The target is the nuclear protein SET from the Patescibacteria group, with the sequence: MKKIYIGKSRIDGKGIFAGEFIPKGKLIQYISGTKVKKLPKTKEDSLSIPTWFGLGRSYWMDPGNGSFRYLNHSCDPSAAVSGTKSLVALRDIPQNEEITFDYSMTDADPLWEMACSCKAKNCRGTIHSIQFVSPDIFKKHMPHVPRYFQRLYLRTYVSGKVKSKNHAG

The starting design is a minibinder of 71 residues: NEENDPSPAGRRRRRIDRLLRDLFHDEFGLSDRQADILRDASRKYEDGDFSGLPAVDADPTLAAFFDFLYN

Backbone model:
């Protein structure tokens, strides 16, 4: 596995950084945490959920006090989750570059939204769960989208039942 | 015909449709015809209408993909 470290982020607070050069497609680390069950039913529920990694409709991985609590979002991410917990490089990551992930790719809560300050050229401004991600963005992540979220995304679009936020744009 | 709607909403709908066809082709190897069959069957299936399933079942690739989506 690749060396990583915690440092000061230019995105938000602390971040995770590459401790060495990481080639595209390489496994960075396995994301660790505690499996937690919670089904948000209101906007307040969604706002009260910590930044956890989605595992399914009502299951989450809580990184707790582990380093992955500092994995920041970017709309132009350097990494993705493959399988359930494999963090893999989407592109070459130079040593000392911040490792980032697209939070939408592991979130199924249709009530969730977050203001984004990643500063990427293609920043979406406000991010939402995977159902609202445009097909061109989803395609760029494949095959590095967890199976549950692949199924959820594809069913939403093949059936034509995309919610109103950024649907059919 | 809605597929020829010249409005901004019509243009946006056609762009999303193109992006979806590209996604199905590039990531899943589905032709445009296969993707159309899949979308029609899925739309009906989620409404409890199974009339699209014979076309899916006649194509082993579509049958496997439909199974992936719903099972």
């Amino acid at each position: 596995m690749k060396k990583i470290y915690i440092g000061k982020s230019r995105i938000d607070g602390k971040g995770i950084f590459a401790g060495e050069f990481i080639p595209k497609g390489k496994l960075i680390q396995y994301i660790s945490g505690t499996k937690v069950k919670k089904l948000p039913k209101t906007k307040e529920d969604s706002l009260s959920i910590p930044t956890w990694f989605g595992l399914g409709r009502s299951y989450w991985m809580d990184p707790g006090n582990g380093s992955f609590r500092y994995l920041n979002h970017s709309c132009d991410p350097s990494a993705a989750v493959s399988g359930t917990k494999s963090l893999v490089a989407l592109r070459d990551i130079p040593q000392n570059e911040e490792i980032t992930f697209d939070y939408s790719m592991t979130d199924a809560d249709p009530l969730w939204e977050m203001a984004c300050s990643c500063k990427a050229k293609n920043c979406r401004g406000t991010i939402h769960s995977i159902q609202f991600v445009s097909p061109d963005i989803f395609k760029k992540h494949m095959p590095h989208v967890p199976r549950y979220f692949q199924r959820l995304y594809l069913r939403t679009y093949v059936s034509g039942k995309v919610k109103s936020k950024n649907h059919a744009g | 015909n809605e597929e020829n709607d010249p409005s901004p909403a019509g243009r946006r709908r056609r762009r999303i449709d193109r992006l979806l066809r590209d996604l199905f082709h590039d990531e899943f190897g589905l032709s445009d015809r296969q993707a159309d069959i899949l979308r029609d069957a899925s739309r009906k299936y989620e409404d409890g209408d199974f009339s699209g399933l014979p076309a899916v079942d006649a194509d082993p690739t579509l049958a496997a993909f439909f199974d992936f989506l719903y099972n």

All structures and binding changes described here come from a computational model that assesses predicted interfaces, and none is measured.

The site is a largely helical surface of the target, where Pro135, Phe138, Met142, Leu154, Tyr157 and Val158 offer hydrophobic contact among the basic side chains of Lys139, Arg147, Arg151, Arg155 and Lys161. Throughout, residues numbered above 100 are the target's and the rest are the binder's.

In the starting design, helix 1 lays Ile16, Leu19, Leu20, Leu23, Phe24 and Phe28 across the hydrophobic residues, while Asp26 forms a salt bridge with Lys139. Helix 2 covers Val158 and Ser159, pairing Glu46 with Arg155 and Asp47 with Lys161. In helix 4, Phe68, Leu69 and Tyr70 meet the target's arginines and Leu154.

## Round 1: positions 12, 20 and 23

With tyrosine in place of Arg12, alanine in place of Leu20 and phenylalanine in place of Leu23, the binder is predicted to bind far worse than the starting design.

All three lie in helix 1. Arg12 has no steady contact, but Leu20 rests against Pro135 and Tyr157, and Leu23 against Phe138 and Lys139. The variant cannot be placed on the target with confidence. Shrinking one leucine while enlarging the other may spoil the fit of this helix face, although the effects cannot be separated. The starting design remains the running best.

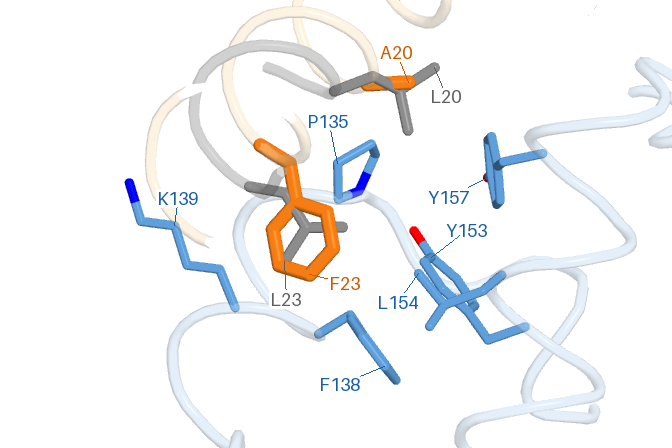
Alanine in place of Leu20 and phenylalanine in place of Leu23, with old side chains gray, new ones orange and target residues, including Pro135, Phe138, Lys139 and Tyr157, blue. These views use one predicted model apiece and draw its polar contacts as dashes; some don't hold up in repeat predictions, and the text doesn't count them.

## Round 2: position 50

Given aspartate in place of Phe50, predicted binding rises.

Neither side chain makes steady contact from this loop position. Elsewhere, Phe65 gains contact with Leu154 and Leu69 with Val158, while Arg43 leaves Ser159. The benefit appears indirect: a negative charge may suit so basic a site, or the loop may settle differently. The replacement is carried forward.

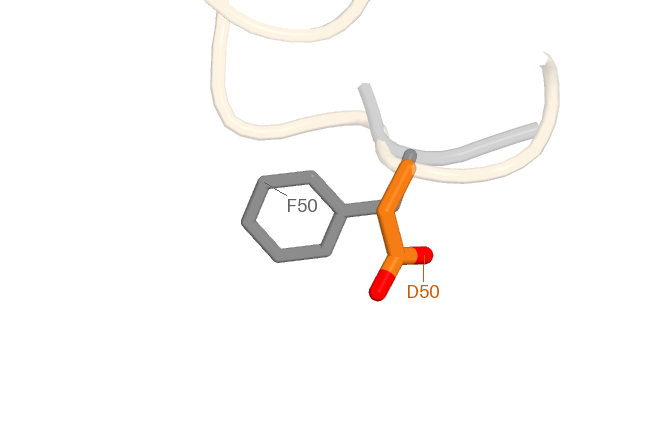
Aspartate in place of Phe50, with no target residue near enough to be drawn.

## Round 3: positions 27, 35 and 71

This round puts leucine in place of Glu27, tyrosine in place of Ala35 and glutamine in place of Asn71. Computed affinity improves.

In helix 1, Leu27 meets Lys139 and Met142 as the glutamate did, and its nonpolar surface may better suit the methionine and the lysine's hydrocarbon stem. In helix 2, Tyr35 reaches Val158, where alanine had no steady contact. The terminal Gln71 lies against Arg151, which asparagine only grazed. Helix 1 also gains contacts with Pro135 and Leu154, though a few interactions disappear, including the backbone hydrogen bond from Phe68 to Arg151. The credit belongs to the set, and all three replacements are kept.

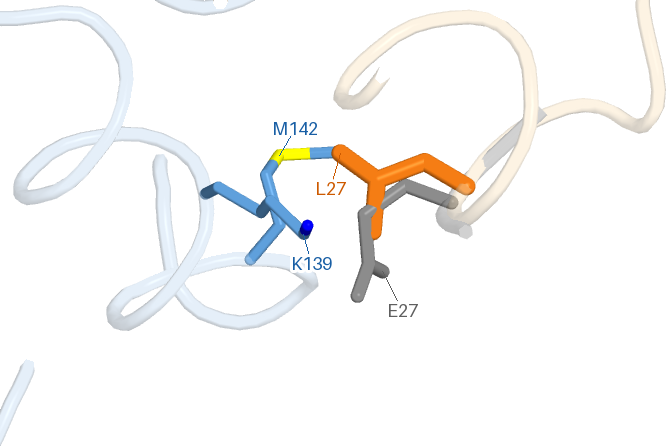
Leucine in place of Glu27, beside target Lys139 and Met142.

## Round 4: positions 12, 23 and 70

For aspartate in place of Arg12 and tryptophan in place of both Leu23 and Tyr70, the prediction is that binding is sharply down.

Position 12 still has no steady contact, and Trp70 meets Arg155 as tyrosine did. Trp23 keeps Phe138 and Lys139 but exchanges Pro135 for Tyr153 and Leu154. Along the same helix, Leu20 loses Pro135, Phe24 loses Val158 and Asp26 loses its packing against Lys139. The bulky indole may be displacing its neighbors, though the other replacements could contribute. None is kept.

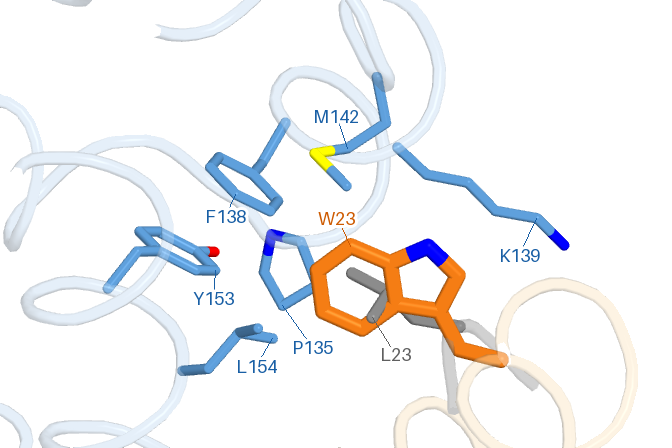
Tryptophan in place of Leu23, among target Pro135, Phe138, Lys139, Met142, Tyr153 and Leu154.

## Round 5: position 46

Glutamine in place of Glu46 is predicted to reduce affinity greatly compared with the running best.

At this stage Glu46, in helix 2, lies against Ser159 and Lys161. Gln46 has no steady contact, and the binder sits differently on the target. Because the two side chains are nearly the same size, the likely cause is the loss of negative charge near Lys161. Glutamate stays.

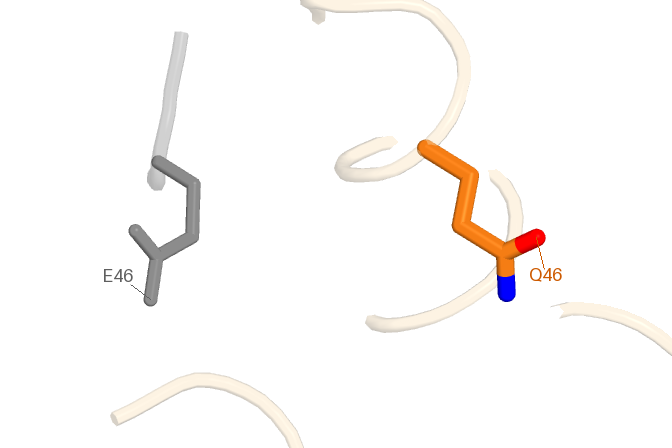
Glutamine in place of Glu46, with the old binder overlaid on the new pose and no target residue near enough to be drawn.

## Round 6: positions 22, 27 and 71

If arginine is put in place of Asp22, glutamate in place of Leu27 and asparagine in place of Gln71, the binder is expected to bind far worse.

The binding arrangement changes. Arg22 lacks the aspartate's faint contact with Lys139, position 27 leaves Lys139 and Met142 to hydrogen-bond with Tyr157, and Asn71 makes a backbone hydrogen bond to Arg151. Two replacements undo parts of round 3, and the third puts a positive charge near a target lysine, which together may dislodge helix 1. The running best stands.

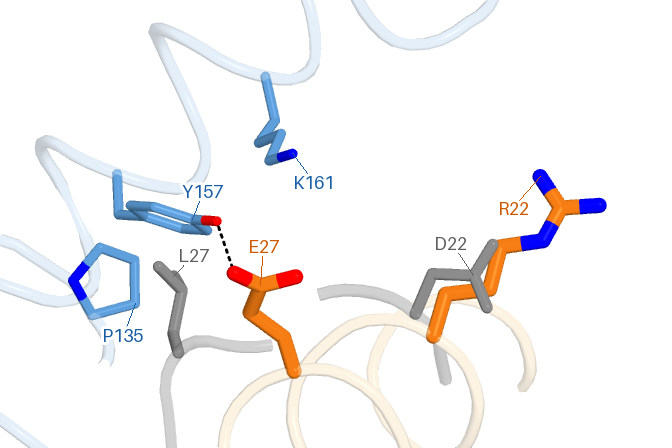
Glutamate in place of Leu27 and arginine in place of Asp22, with target Pro135, Tyr157 and Lys161 and the old binder overlaid on the new pose.

## Round 7: positions 19, 42 and 69

With isoleucine in place of Leu19, glycine in place of Ser42 and glutamate in place of Leu69, modelled binding is far worse.

In the running best, Leu19 touches Pro135, Ser42 touches Ser159, and Leu69 lies against Leu154 and Arg155, with a backbone hydrogen bond to the latter. No reliable placement emerges for the variant. Glycine may loosen helix 2, and a carboxylate is a poor partner for Leu154, but no single cause is isolated. The set is discarded.

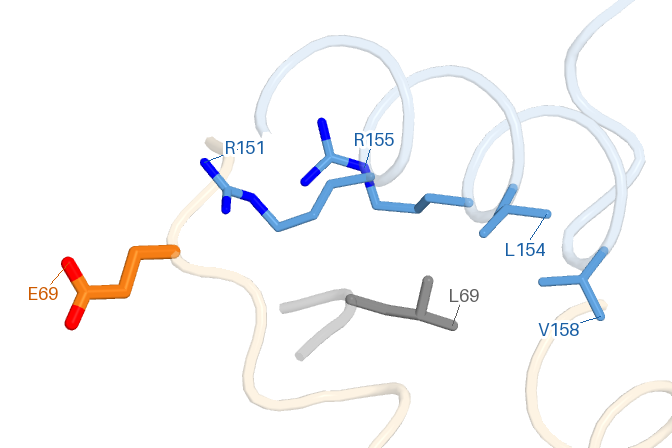
Glutamate in place of Leu69, with the variant overlaid on the earlier pose near target Arg151, Leu154, Arg155 and Val158.

## Round 8: positions 20, 28 and 35

This round puts methionine in place of Leu20, tyrosine in place of Phe28 and phenylalanine in place of Tyr35. Predicted affinity is roughly maintained.

Met20 keeps Pro135 and Tyr157 and adds Tyr153. Tyr28 holds Leu154 but loses Met142, position 35 moves from Val158 to Tyr157, and Ser42 loses Ser159. These conservative replacements may each matter little, or their effects may cancel. They are not carried forward.

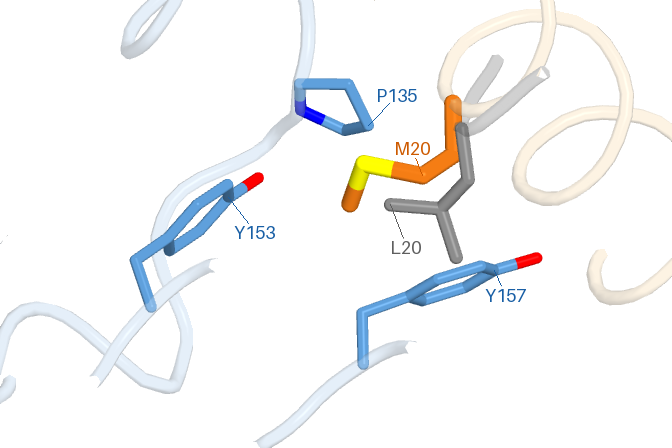
Methionine in place of Leu20, beside target Pro135, Tyr153 and Tyr157.

## Round 9: position 71

For asparagine in place of Gln71, computed binding is essentially flat.

The shorter side chain only brushes Arg151, while Phe68 recovers its backbone hydrogen bond to that residue. This reversal suggests that position 71 explains little of the gain in round 3 or the loss in round 6. Gln71 stays.

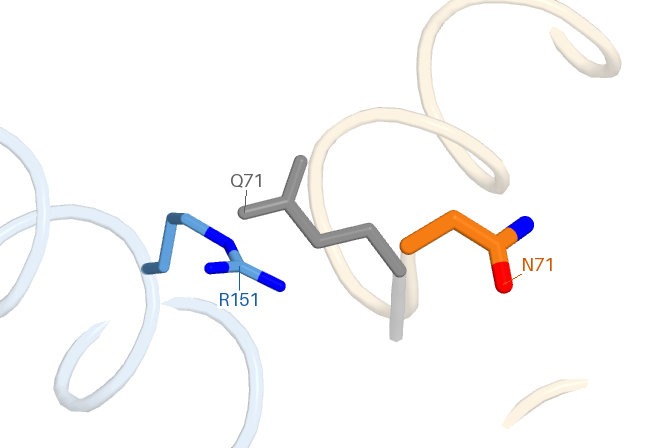
Asparagine in place of Gln71, beside target Arg151.

## Round 10: positions 43, 46 and 68

Leucine in place of Arg43, asparagine in place of Glu46 and tyrosine in place of Phe68 are together predicted to reduce affinity greatly.

Locally, little looks amiss. Leu43 still touches Ser159, Asn46 hydrogen-bonds to Lys161, and Tyr68 keeps Arg147 and Arg151 while adding contact with Leu154 and hydrogen bonds to Gln150 and Arg151. However, Tyr35 loses Val158 and Asp47 loses its salt bridge with Lys161. As in round 5, removing the charge at position 46 may be costly, though here it is one change of three. None is kept.

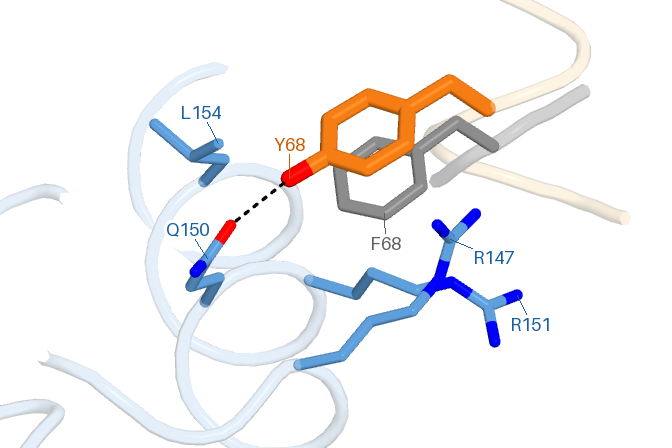
Tyrosine in place of Phe68, among target Arg147, Gln150, Arg151 and Leu154.

## Round 11: position 12

If isoleucine is put in place of Arg12, the binder is expected to bind about equally well.

Neither residue engages the target steadily. This tolerance hints that the losses in rounds 1 and 4 arise at the other positions, although tyrosine and aspartate are not tested alone here. Arg12 remains.

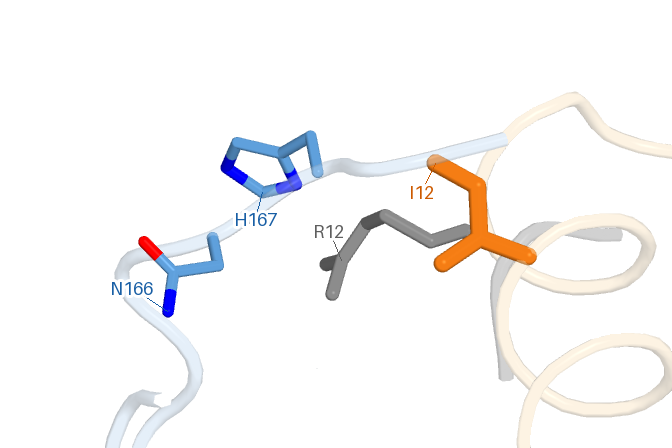
Isoleucine in place of Arg12, with target Asn166 and His167.

## Round 12: position 35

With phenylalanine in place of Tyr35, the binder is predicted to bind about the same.

Contact with Val158 becomes marginal, and Phe68 regains its backbone hydrogen bond to Arg151. The tyrosine hydroxyl thus seems dispensable, though whether the ring is needed remains open. The running best keeps tyrosine.

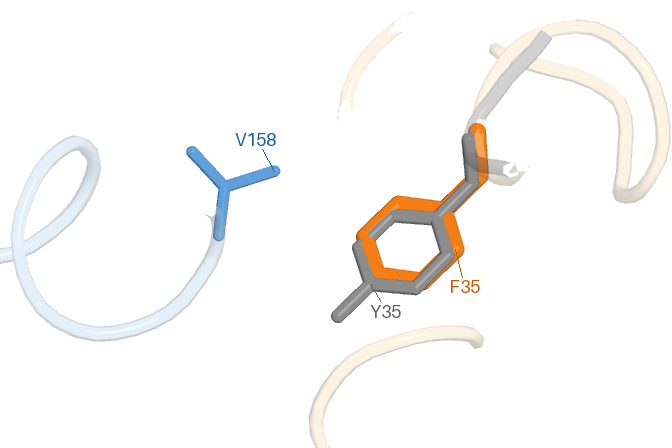
Phenylalanine in place of Tyr35, beside target Val158.

## Round 13: position 20

Given serine in place of Leu20, modelled binding rises.

Leucine lay against Pro135 and Tyr157. Serine gives up the proline, still touches Tyr157 and hydrogen-bonds to the target backbone at Tyr157 and Val158. Other helix 1 contacts shift: Ile16 reaches Val162, Leu19 leaves Pro135, and Leu23 trades Pro135 and Phe138 for Tyr153 and Leu154.

Backbone groups near the end of a helix often lack hydrogen-bond partners, and a small hydroxyl side chain can supply one. This may explain the gain, since the side chains of leucine, methionine and alanine cannot do so. Ser20 joins the running best.

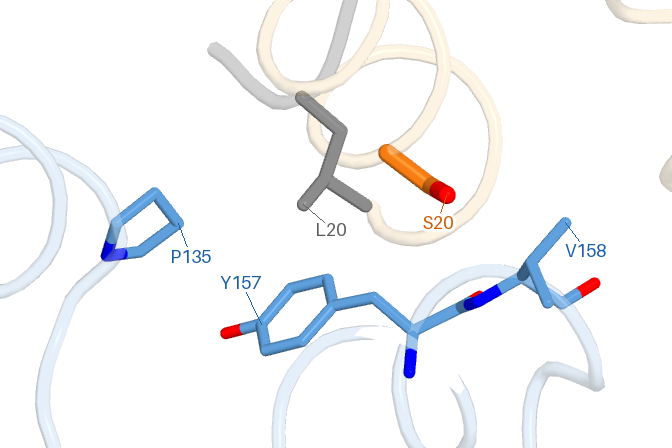
Serine in place of Leu20, beside target Pro135, Tyr157 and Val158.

## Round 14: position 69

This round puts methionine in place of Leu69. Computed affinity is about unchanged.

Met69 retains contact with Leu154 and the backbone hydrogen bond to Arg155, while its other packing moves from Arg155 to Val158. Leu23 loses Leu154. A second nonpolar residue of similar size apparently serves the same purpose in helix 4. Leucine stays.

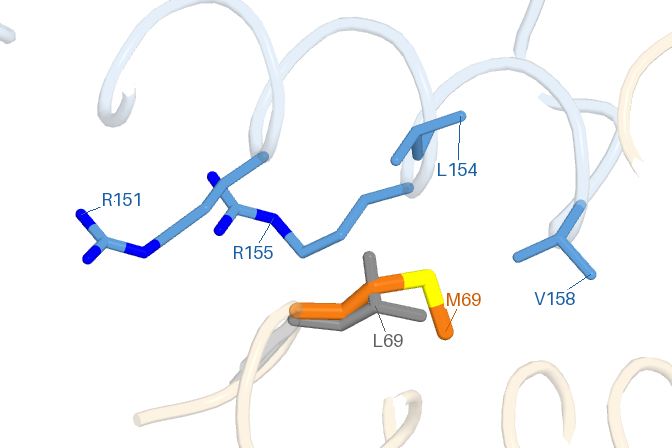
Methionine in place of Leu69, among target Arg151, Leu154, Arg155 and Val158.

## Round 15: position 24

For leucine in place of Phe24, predicted binding is sharply down.

The phenyl ring spans Leu154 and Val158, one turn apart on the target helix. With leucine, the binder has no dependable predicted position. Hydrophobic character alone seems insufficient, and the ring's reach and flat face probably matter. Phe24 is retained.

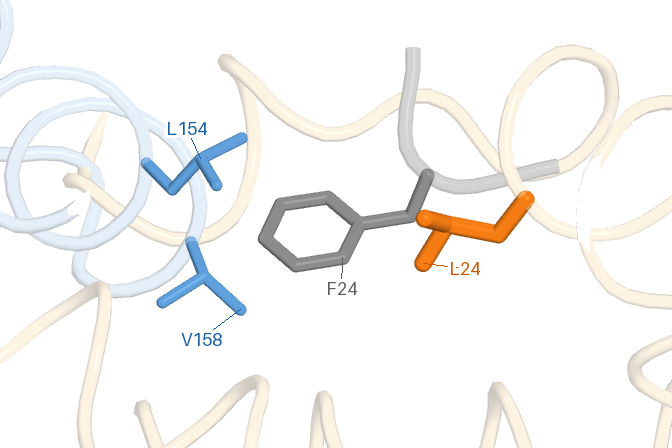
Leucine in place of Phe24, with the variant overlaid on the earlier pose beside target Leu154 and Val158.

## Round 16: position 24 again

Isoleucine in place of Phe24 is predicted to reduce affinity greatly compared with the running best.

Ile24 touches Val158 but misses Leu154. Phe68 picks up that leucine, yet in helix 2 Tyr35 loses Val158 and Arg43 loses its hydrogen bond to the Val158 backbone. Both aliphatic replacements therefore point to a need for the larger ring, which stays.

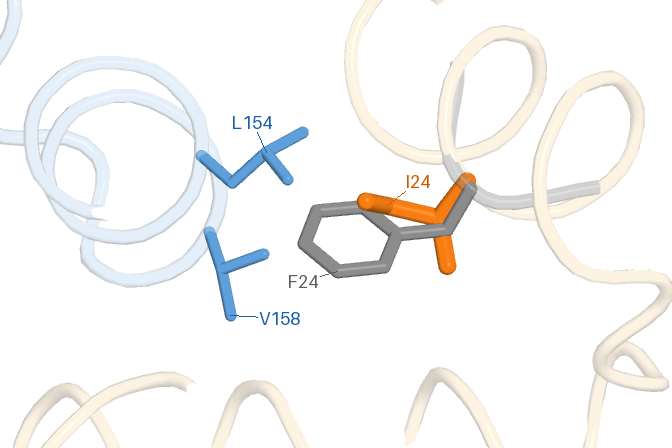
Isoleucine in place of Phe24, beside target Leu154 and Val158.

## Round 17: position 43

If phenylalanine is put in place of Arg43, the binder is expected to bind worse.

Arg43 touches Ser159 and hydrogen-bonds to the Val158 backbone. The ring lies against Ser159 and Lys161 but cannot make that bond, and Glu46 loses its salt bridge with Lys161. Helix 1 gains some contacts while Leu23 loses Leu154 and Tyr157. The new packing probably fails to repay the lost polar interactions, and arginine is kept.

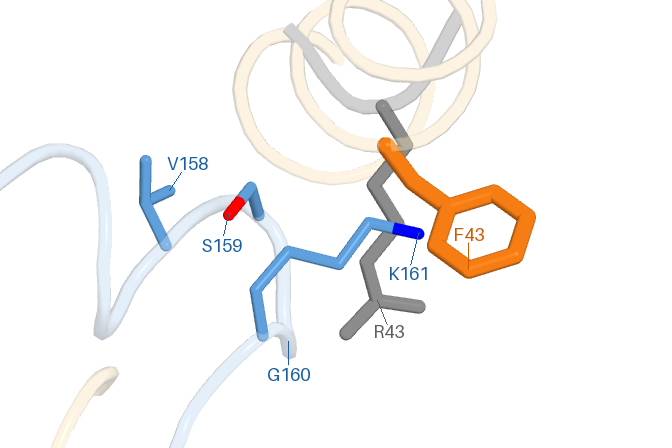
Phenylalanine in place of Arg43, beside target Val158, Ser159, Gly160 and Lys161.

## What the target wants

The best design overall comes from round 13 and is predicted to bind far better than the start. It carries Ser20, Leu27, Tyr35, Asp50 and Gln71: NEENDPSPAGRRRRRIDRLSRDLFHDLFGLSDRQYDILRDASRKYEDGDDSGLPAVDADPTLAAFFDFLYQ

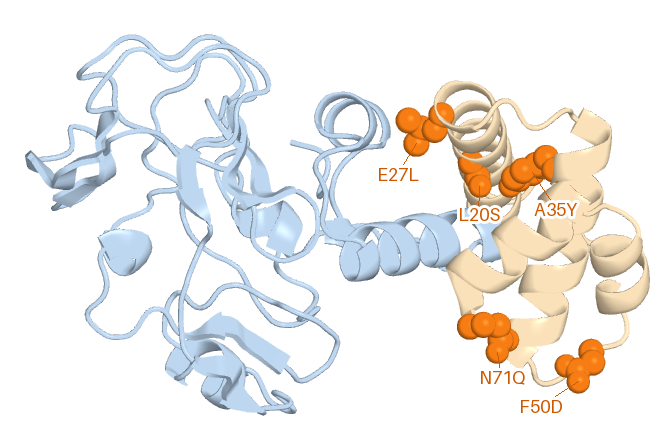
The final complex, with the target pale blue, the binder pale orange and side chains that differ from the start as orange spheres.

The predictions favor a hydrophobic center built around target Leu154 and Val158, with phenylalanine at binder position 24 spanning both. Leu23, Leu27 and Phe28 extend this surface toward Lys139 and Met142, though their separate contributions are unresolved. Position 35 accepts tyrosine or phenylalanine, and position 69 accepts leucine or methionine, flanked by aromatic residues that lie against the target's arginines.

Near the end of the target helix, the predictions favor polar partners: serine at 20 and arginine at 43 for the target backbone, and glutamate at 46 for Lys161. Away from the interface they prefer aspartate to phenylalanine at 50, while positions 12 and 71 tolerate the single replacements tried.

They argue against a smaller aliphatic residue at 24, a neutral amide at 46 and phenylalanine at 43. Less certainly, because these come only in combinations, they disfavor a bulky aromatic at 23, arginine at 22, glycine at 42 and glutamate at 69.